A tryptophan on a β-strand, with valines to one side and acidic residues to the other, marks the binding site on this target, a bacterial DUF6984 domain-containing protein. Nothing here is measured in a laboratory: every structure and every outcome is a computer prediction.

Target sequence: MPLRKPSPEELRFISFLIREASTKIASKWEDSLMVTSMDDAGLGSLLLYPSGKIVNDREFGRVMFEVEFKDADNVPVVASLNLDQHGELFELDIWKVNFDPLIRFPDV

Starting minibinder, 87 residues: MEITVEKNGYEIKVLPKREGSIFYGAAVYDKNGKDLLLAVARLDKKTGELTIVAKLIIDPDITDEELDDINDDVLLEAAEEVVDELN

Computed backbone of the complex, before any changes:
């Protein structure tokens, strides 16, 4: 799976969730973070690689922060920023209530 | 995979967003198959507790009686049965 830099919009949203969680994350994660889009029919979910490299054998550890927001079409969306079993950024898990693709992340 | 549960005469389809996700979707239909509402539940993997975290009313004519019959407790019961069956 090809790693890519997060878009500015994705990075802003991830940064917002980390700030709201009041969790201290190494300051260099923003420069090193790489992502891949999940195969979720355009919901916007991401696998997160804070080291910038693929790490195997990761599994869900815990929710760092969760938020509900409205998409551009006013449909509710839930997003969860999750950590792996070692406390490292793991995934951004997104569900739009009506199963439609995500139009855009909210202004944060 | 989705699983359908009946509660108070309504059909509630519950499905995980995907394998490994903490989110489960619910779609509620009346006895005639009319779409009433959608909901999302979140599973706390440590405690097994489910919480309704979003809802969308589909039917603009949904009644207070229908909303009482498919309240959050009913939706959570349906979601718990499906989570138990899948795990």

Each mutant is made from the incumbent, the best design so far, and compared with it. Mutated residues always belong to the binder, and the residues they contact belong to the target.

## Mutant 1

Problem: Loop residue Lys17 forms salt bridges with the target's Asp40 and Asp93, while Gly25 grazes Trp95. Where does Lys17→Arg with Gly25→Leu stand against the starting design?

Solution: Behind it, in predicted binding. The pose changes, and arginine keeps the Asp93 bridge but loses Asp40, Ile94 and Trp95. Either larger side chain could be displacing the binder.

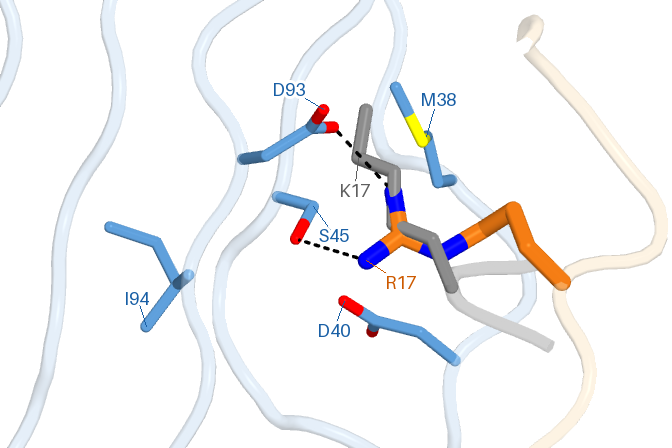
Lys17→Arg near target Asp40, Ser45 and Asp93, with the old binder laid onto the new pose (old side chain gray, new orange, target residues blue). Throughout, dashed lines are the polar contacts of just the one model drawn; the text follows the consensus of the predictions, so the two can differ.

## Mutant 2

Problem: On neighboring strands, Leu38 rests against Val97 and Asn98, and Ala54 scarcely reaches the target. How would binding shift with Leu38→Asn and Ala54→Leu?

Solution: It is predicted to strengthen, and both mutations are kept. Asn38 hydrogen-bonds to the Val97 backbone, while Leu54 spans Glu68, Pro76, Val77, Val78 and Val97. Both the new bond and the covering of this largely nonpolar patch may contribute.

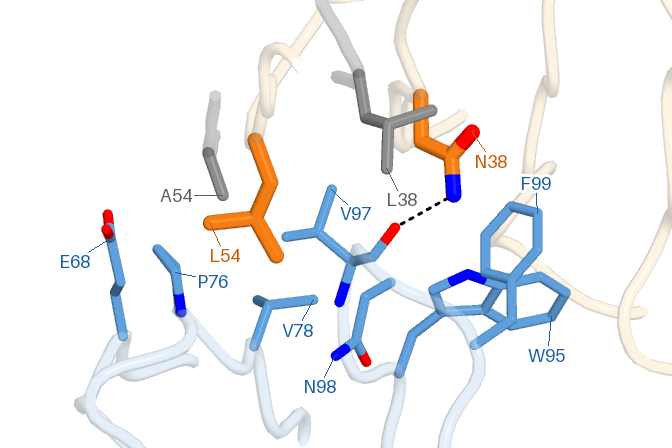
Leu38→Asn and Ala54→Leu beside target Pro76, Val78, Val97 and Phe99.

## Mutant 3

Problem: Val53 touches Val78, and Leu54 covers the nonpolar patch. Does Val53→Phe with Leu54→Tyr make a poorer binder than the incumbent?

Solution: Yes, far poorer by prediction. The binder can no longer be placed reliably; perhaps two adjacent rings are too bulky to fit.

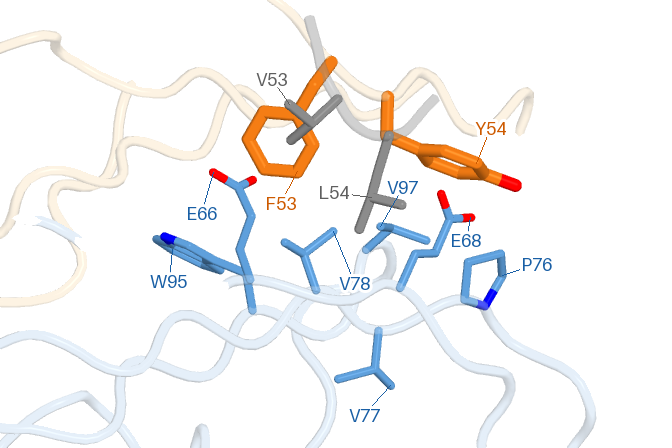
Val53→Phe and Leu54→Tyr with target Glu68, Pro76, Val78 and Val97.

## Mutant 4

Problem: Loop residue Ile22 leans on Phe60, and Leu54 on the nonpolar patch. Where does Ile22→Val with Leu54→Ala stand?

Solution: Behind the incumbent, as modelled. Val22 retains Phe60 and hydrogen-bonds to Asp93 through its backbone, but Ala54 only skims Val78 and Val97. Uncovering the patch is the likelier cost.

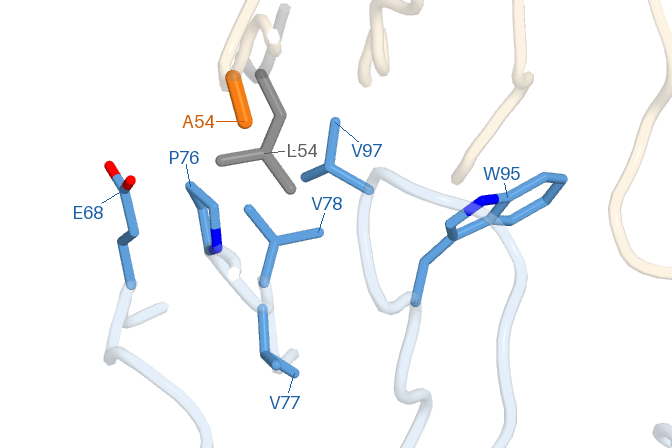
Leu54→Ala opposite target Pro76, Val78 and Val97.

## Mutant 5

Problem: Ile22 contacts Phe60, while strand residue Phe23 lies across Val78, Ser80, Asp93 and Trp95. How would binding respond to Ile22→Val and Phe23→Asn?

Solution: It is expected to weaken. Val22 still meets Phe60, and Asn23 hydrogen-bonds to Asp93 but leaves Val78 and Ser80. The new bond probably cannot replace the ring's broad packing.

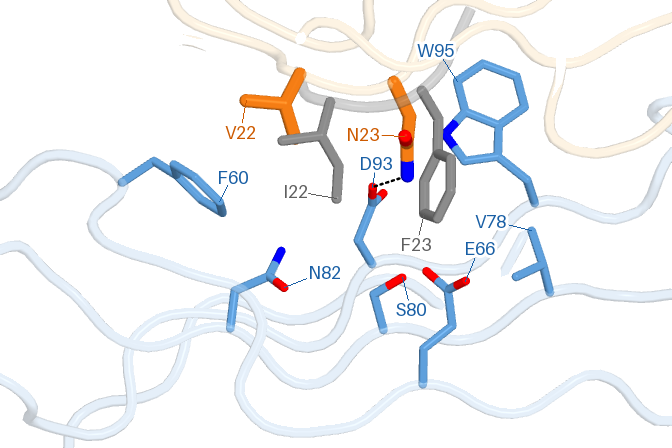
Ile22→Val and Phe23→Asn among target Phe60, Val78, Asp93 and Trp95.

## Mutant 6

Problem: Phe23 sits against Val78 and Trp95, and Asn38 bonds to the Val97 backbone. Is the mutant carrying Phe23→Met and Asn38→Gln a poorer binder?

Solution: Yes, it is predicted to be much poorer, with no dependable binding arrangement. Methionine lacks the flat ring and glutamine may overshoot the backbone, but neither explanation can be checked against contacts.

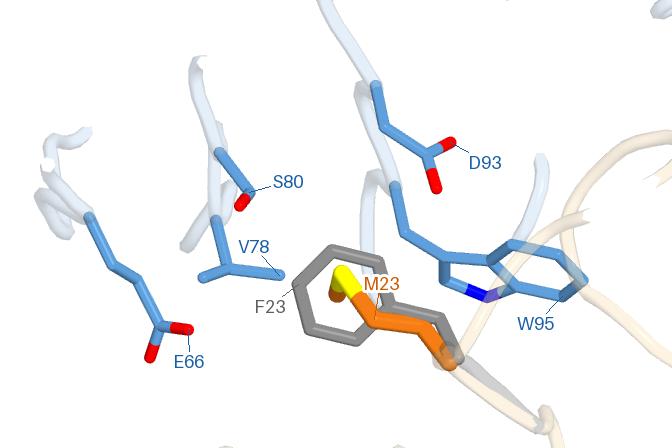
Phe23→Met, laid onto the earlier design's pose, near target Val78, Ser80 and Trp95.

## Mutant 7

Problem: In the incumbent, loop residue Ser21 brushes Asp93, and Leu54 fills the nonpolar patch. Where does Ser21→Pro with Leu54→Phe rank?

Solution: Far behind, in computed binding. Pro21 has no stable contact, Phe54 misses Val77, and binder Asn38 loses its packing against Val97. The ring may fit poorly, or proline may distort the loop.

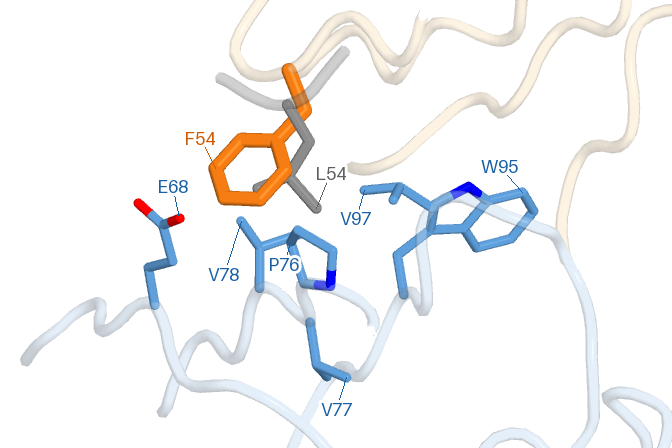
Leu54→Phe beside target Pro76, Val77, Val78 and Val97.

## Mutant 8

Problem: Lys17 pairs with Asp40 and Asp93 and hydrogen-bonds to Ser45 and the Ile94 backbone. Strand residue Leu56 touches Val97 and Asn98. How would Lys17→Ala with Leu56→Gln shift binding?

Solution: It is predicted to stay about the same, so the incumbent remains. Ala17 keeps only Trp95, Gln56 keeps only Val97, and binder Asn38 loses its hydrogen bond. Lysine's polar contacts may barely repay the cost of stripping water from the charges.

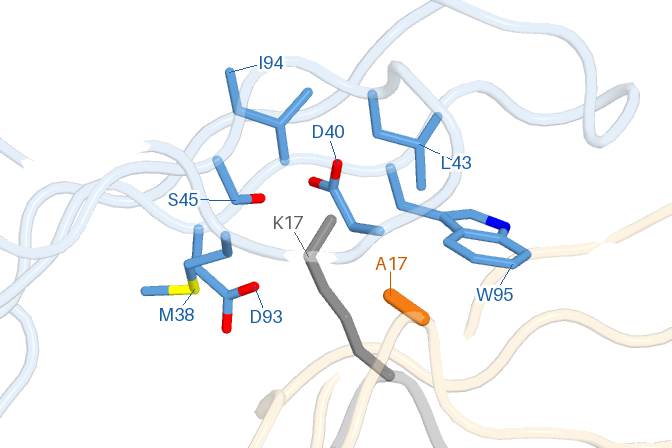
Lys17→Ala near target Asp40, Ser45, Asp93 and Trp95.

## Mutant 9

Problem: Lys17 still bridges the two aspartates, and Phe23 covers Val78, Ser80, Asp93 and Trp95. Does Lys17→Ala with Phe23→Tyr give a poorer binder?

Solution: No, a better one by prediction, and both mutations carry forward. Ala17 touches Trp95, while Tyr23 preserves the ring's packing and adds hydrogen bonds to Glu66 and Ser80. Since the previous mutant also has Ala17 and gains nothing, the hydroxyl is the likelier source, though it is never tested alone.

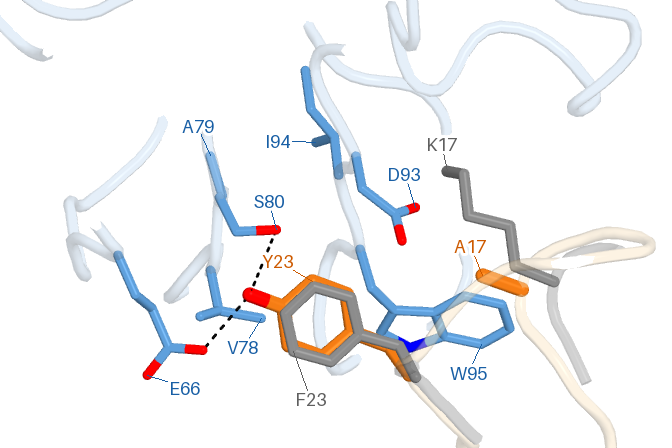
Phe23→Tyr and Lys17→Ala with target Glu66, Ser80, Asp93 and Trp95.

## Mutant 10

Problem: Loop residue Arg18 forms salt bridges with Glu91 and Asp93, and Lys55 grazes Val97. Where does Arg18→Ile with Lys55→Glu stand?

Solution: Behind the incumbent in the prediction. Ile18 retains packing against Met38 and Asp40 but offers the acids no polar partner. The binder's added negative charge may also suit this acidic site poorly.

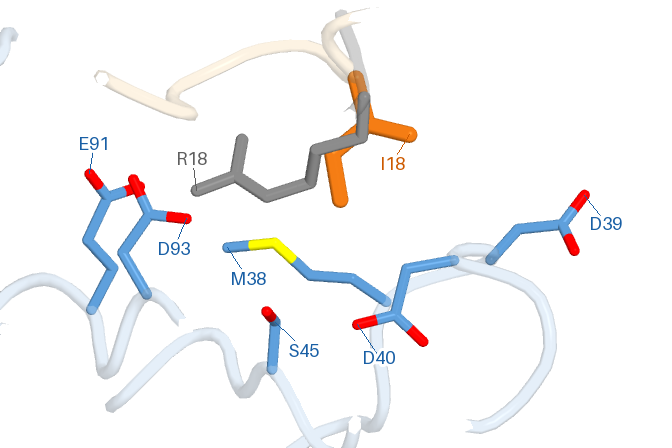
Arg18→Ile near target Met38, Asp40, Glu91 and Asp93.

## Mutant 11

Problem: Strand residue Ala26 hardly reaches Phe99, while Leu54 occupies the nonpolar patch. How would binding change with Ala26→Ile and Leu54→Tyr?

Solution: It is predicted to weaken sharply. Ile26 adds no contact, Tyr54 loses Val77 and Val78, and binder Val53 also leaves Val78. Again, a rigid ring seems unable to settle where branched leucine does.

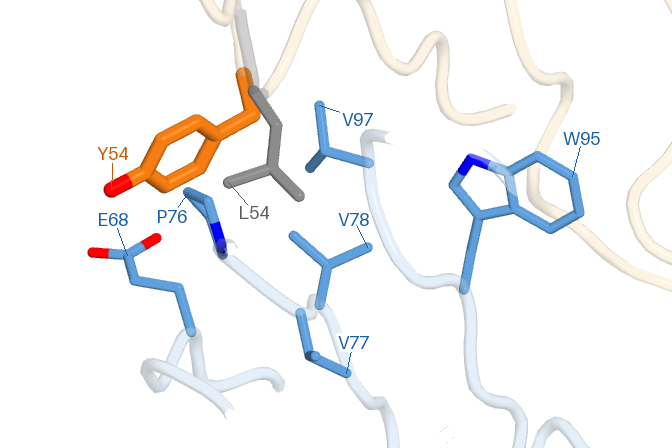
Leu54→Tyr opposite target Glu68, Pro76, Val77 and Val78.

## Mutant 12

Problem: Ala26 skims Phe99, and Leu56 rests on Val97. Is the mutant with Ala26→Met and Leu56→Arg a poorer binder?

Solution: Yes, as modelled. Met26 remains marginal, while Arg56 keeps Val97 and adds Val75. These contacts do not explain the decline.

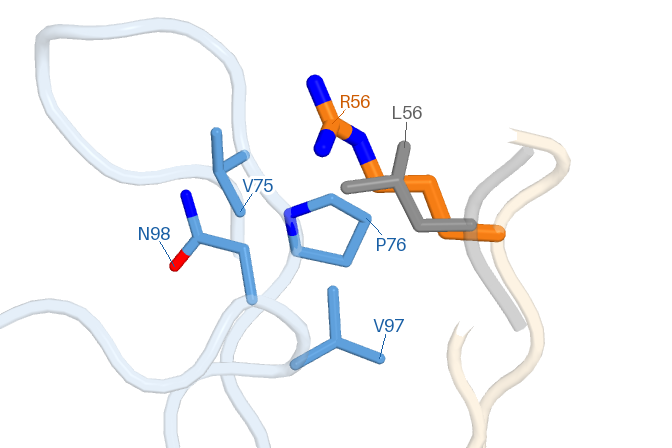
Leu56→Arg beside target Val75 and Val97.

## Mutant 13

Problem: Arg18 bridges Glu91 and Asp93, whereas the binder's Glu80, on a helix, has no lasting target contact. Where does Arg18→His with Glu80→Arg stand?

Solution: Ahead in predicted binding, so it becomes the incumbent. His18 gives up the salt bridges but lies against Met38 and Asp93 and hydrogen-bonds to the latter. Arg80 finds no stable partner. A compact polar ring may fit well, or Arg80 may attract the acidic target from a distance; the two cannot be separated.

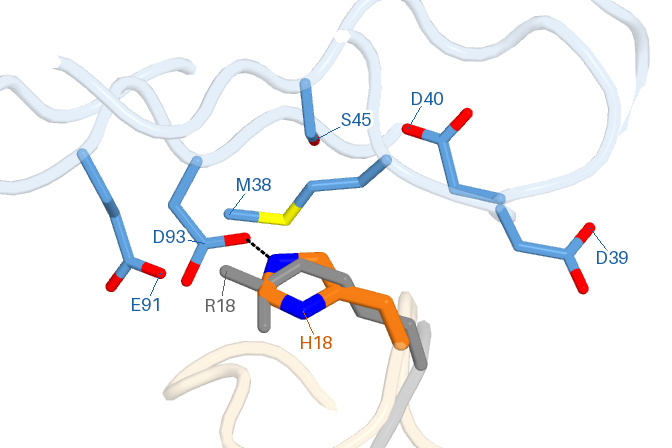
Arg18→His among target Met38, Glu91 and Asp93.

## Mutant 14

Problem: Ala17 sits against Trp95, and Gly25 lightly touches Trp95 and Phe99. How would binding shift with Ala17→Leu and Gly25→Val?

Solution: It is expected to weaken greatly, and no trustworthy pose emerges. As in the first mutant, enlarging both positions may crowd the target's tryptophan.

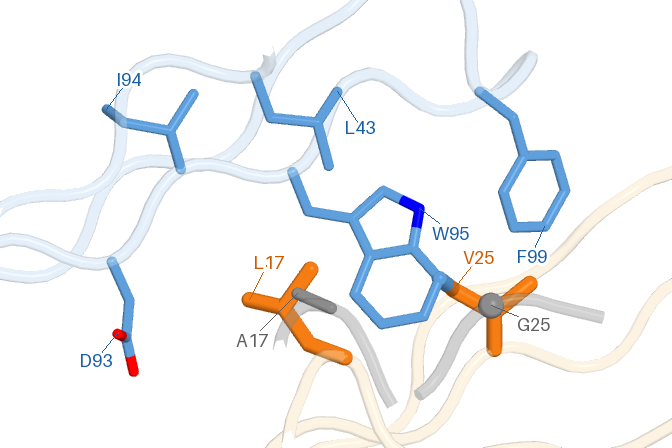
Ala17→Leu and Gly25→Val with target Leu43, Trp95 and Phe99.

## Mutant 15

Problem: On the binder's sheet, Ala27 meets Phe99 and Arg42 forms a salt bridge with Glu66. Does Ala27→Gly with Arg42→Leu make a poorer binder?

Solution: Yes, according to the prediction. Both new residues nearly lose their partners, and binder Tyr23 loses its bond to Ser80. Lost packing and lost charge pairing could each matter.

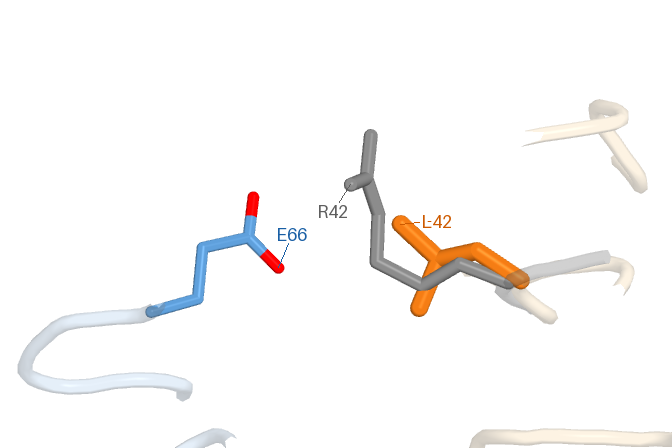
Arg42→Leu beside target Glu66.

## Mutant 16

Problem: Ala39 brushes Val97, while Arg42, on the same strand, pairs with Glu66. Where does Ala39→Ile with Arg42→Leu rank?

Solution: Behind the incumbent, as computed. Ile39 only grazes Val97 and Phe99, and both the salt bridge and binder Tyr23's bond to Ser80 disappear again. The repetition suggests that Arg42 helps organize this polar cluster.

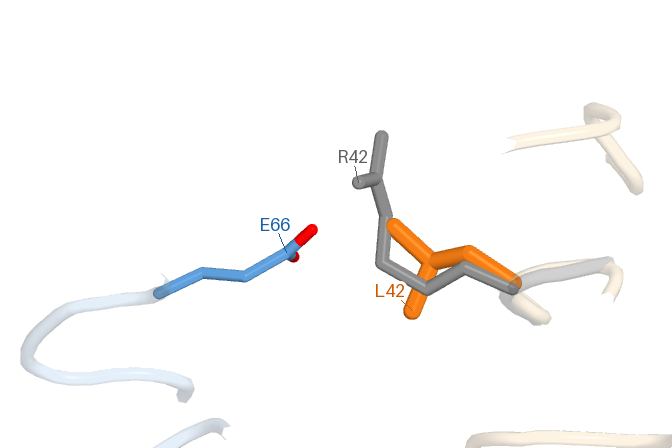
Arg42→Leu opposite target Glu66.

## Mutant 17

Problem: Strand residue Val40 nestles against Trp95 and Val97, and Leu54 against the nonpolar patch. How would Val40→Trp with Leu54→Met affect binding?

Solution: It is predicted to fall steeply, leaving the binder's placement uncertain. Tryptophan probably overfills valine's space, although methionine may share the blame.

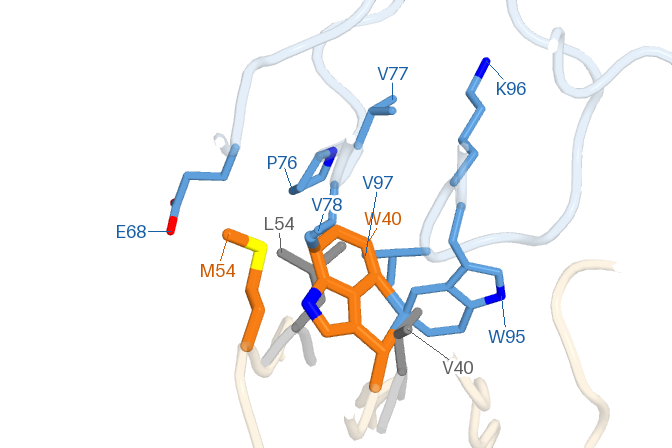
Val40→Trp and Leu54→Met with target Val78, Trp95 and Val97.

## Mutant 18

Problem: Strand residue Leu15 contacts Trp95 and Phe99, and Leu54 spans the nonpolar patch. Is the mutant with Leu15→Ile and Leu54→Ala a poorer binder?

Solution: Yes, it is modelled as poorer. Ile15 keeps both aromatic partners, while Ala54 scarcely reaches Val78 and Val97. As in the fourth mutant, alanine appears too short.

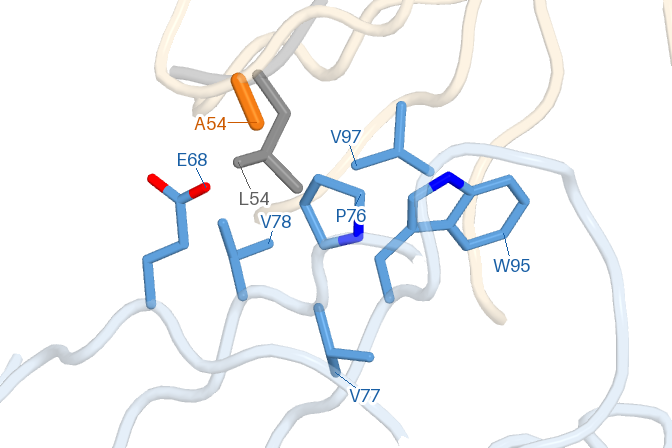
Leu54→Ala near target Pro76, Val78 and Val97.

## What the target wants

The best design overall is mutant 13, predicted to bind far better than the start and modelled with a confident interface. It carries Lys17→Ala, Arg18→His, Phe23→Tyr, Leu38→Asn, Ala54→Leu and Glu80→Arg.

Final sequence: MEITVEKNGYEIKVLPAHEGSIYYGAAVYDKNGKDLLNAVARLDKKTGELTIVLKLIIDPDITDEELDDINDDVLLEAAREVVDELN

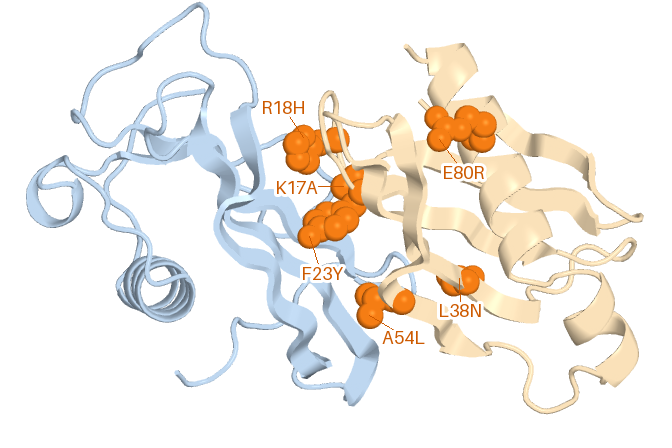
The final complex, with the target pale blue, the binder pale orange and side chains that differ from the start as orange spheres.

Because the mutations come in pairs, preferences at single positions are inferences. The predictions favor closely fitted nonpolar side chains on the binder's sheet: Leu54 over the target's Pro76, Val77, Val78 and Val97, with binder Val40 and Leu15 against Trp95.

They also favor well-placed polar groups around that core. Binder Tyr23 combines ring packing with hydrogen bonds to the target's Glu66 and Ser80, and binder Arg42 supplies Glu66 with a positive partner. Binder position 18 appears to need a hydrogen-bond donor for Asp93, and asparagine at 38 suits the target's Val97 backbone. The salt bridges from binder position 17 seem dispensable, since alanine serves there.

In the binder, the predictions argue against alanine or aromatic rings at 54, removing the ring at 23, purely aliphatic side chains at 18 or 42, a very bulky residue at 40, and enlarging 17 and 25 together.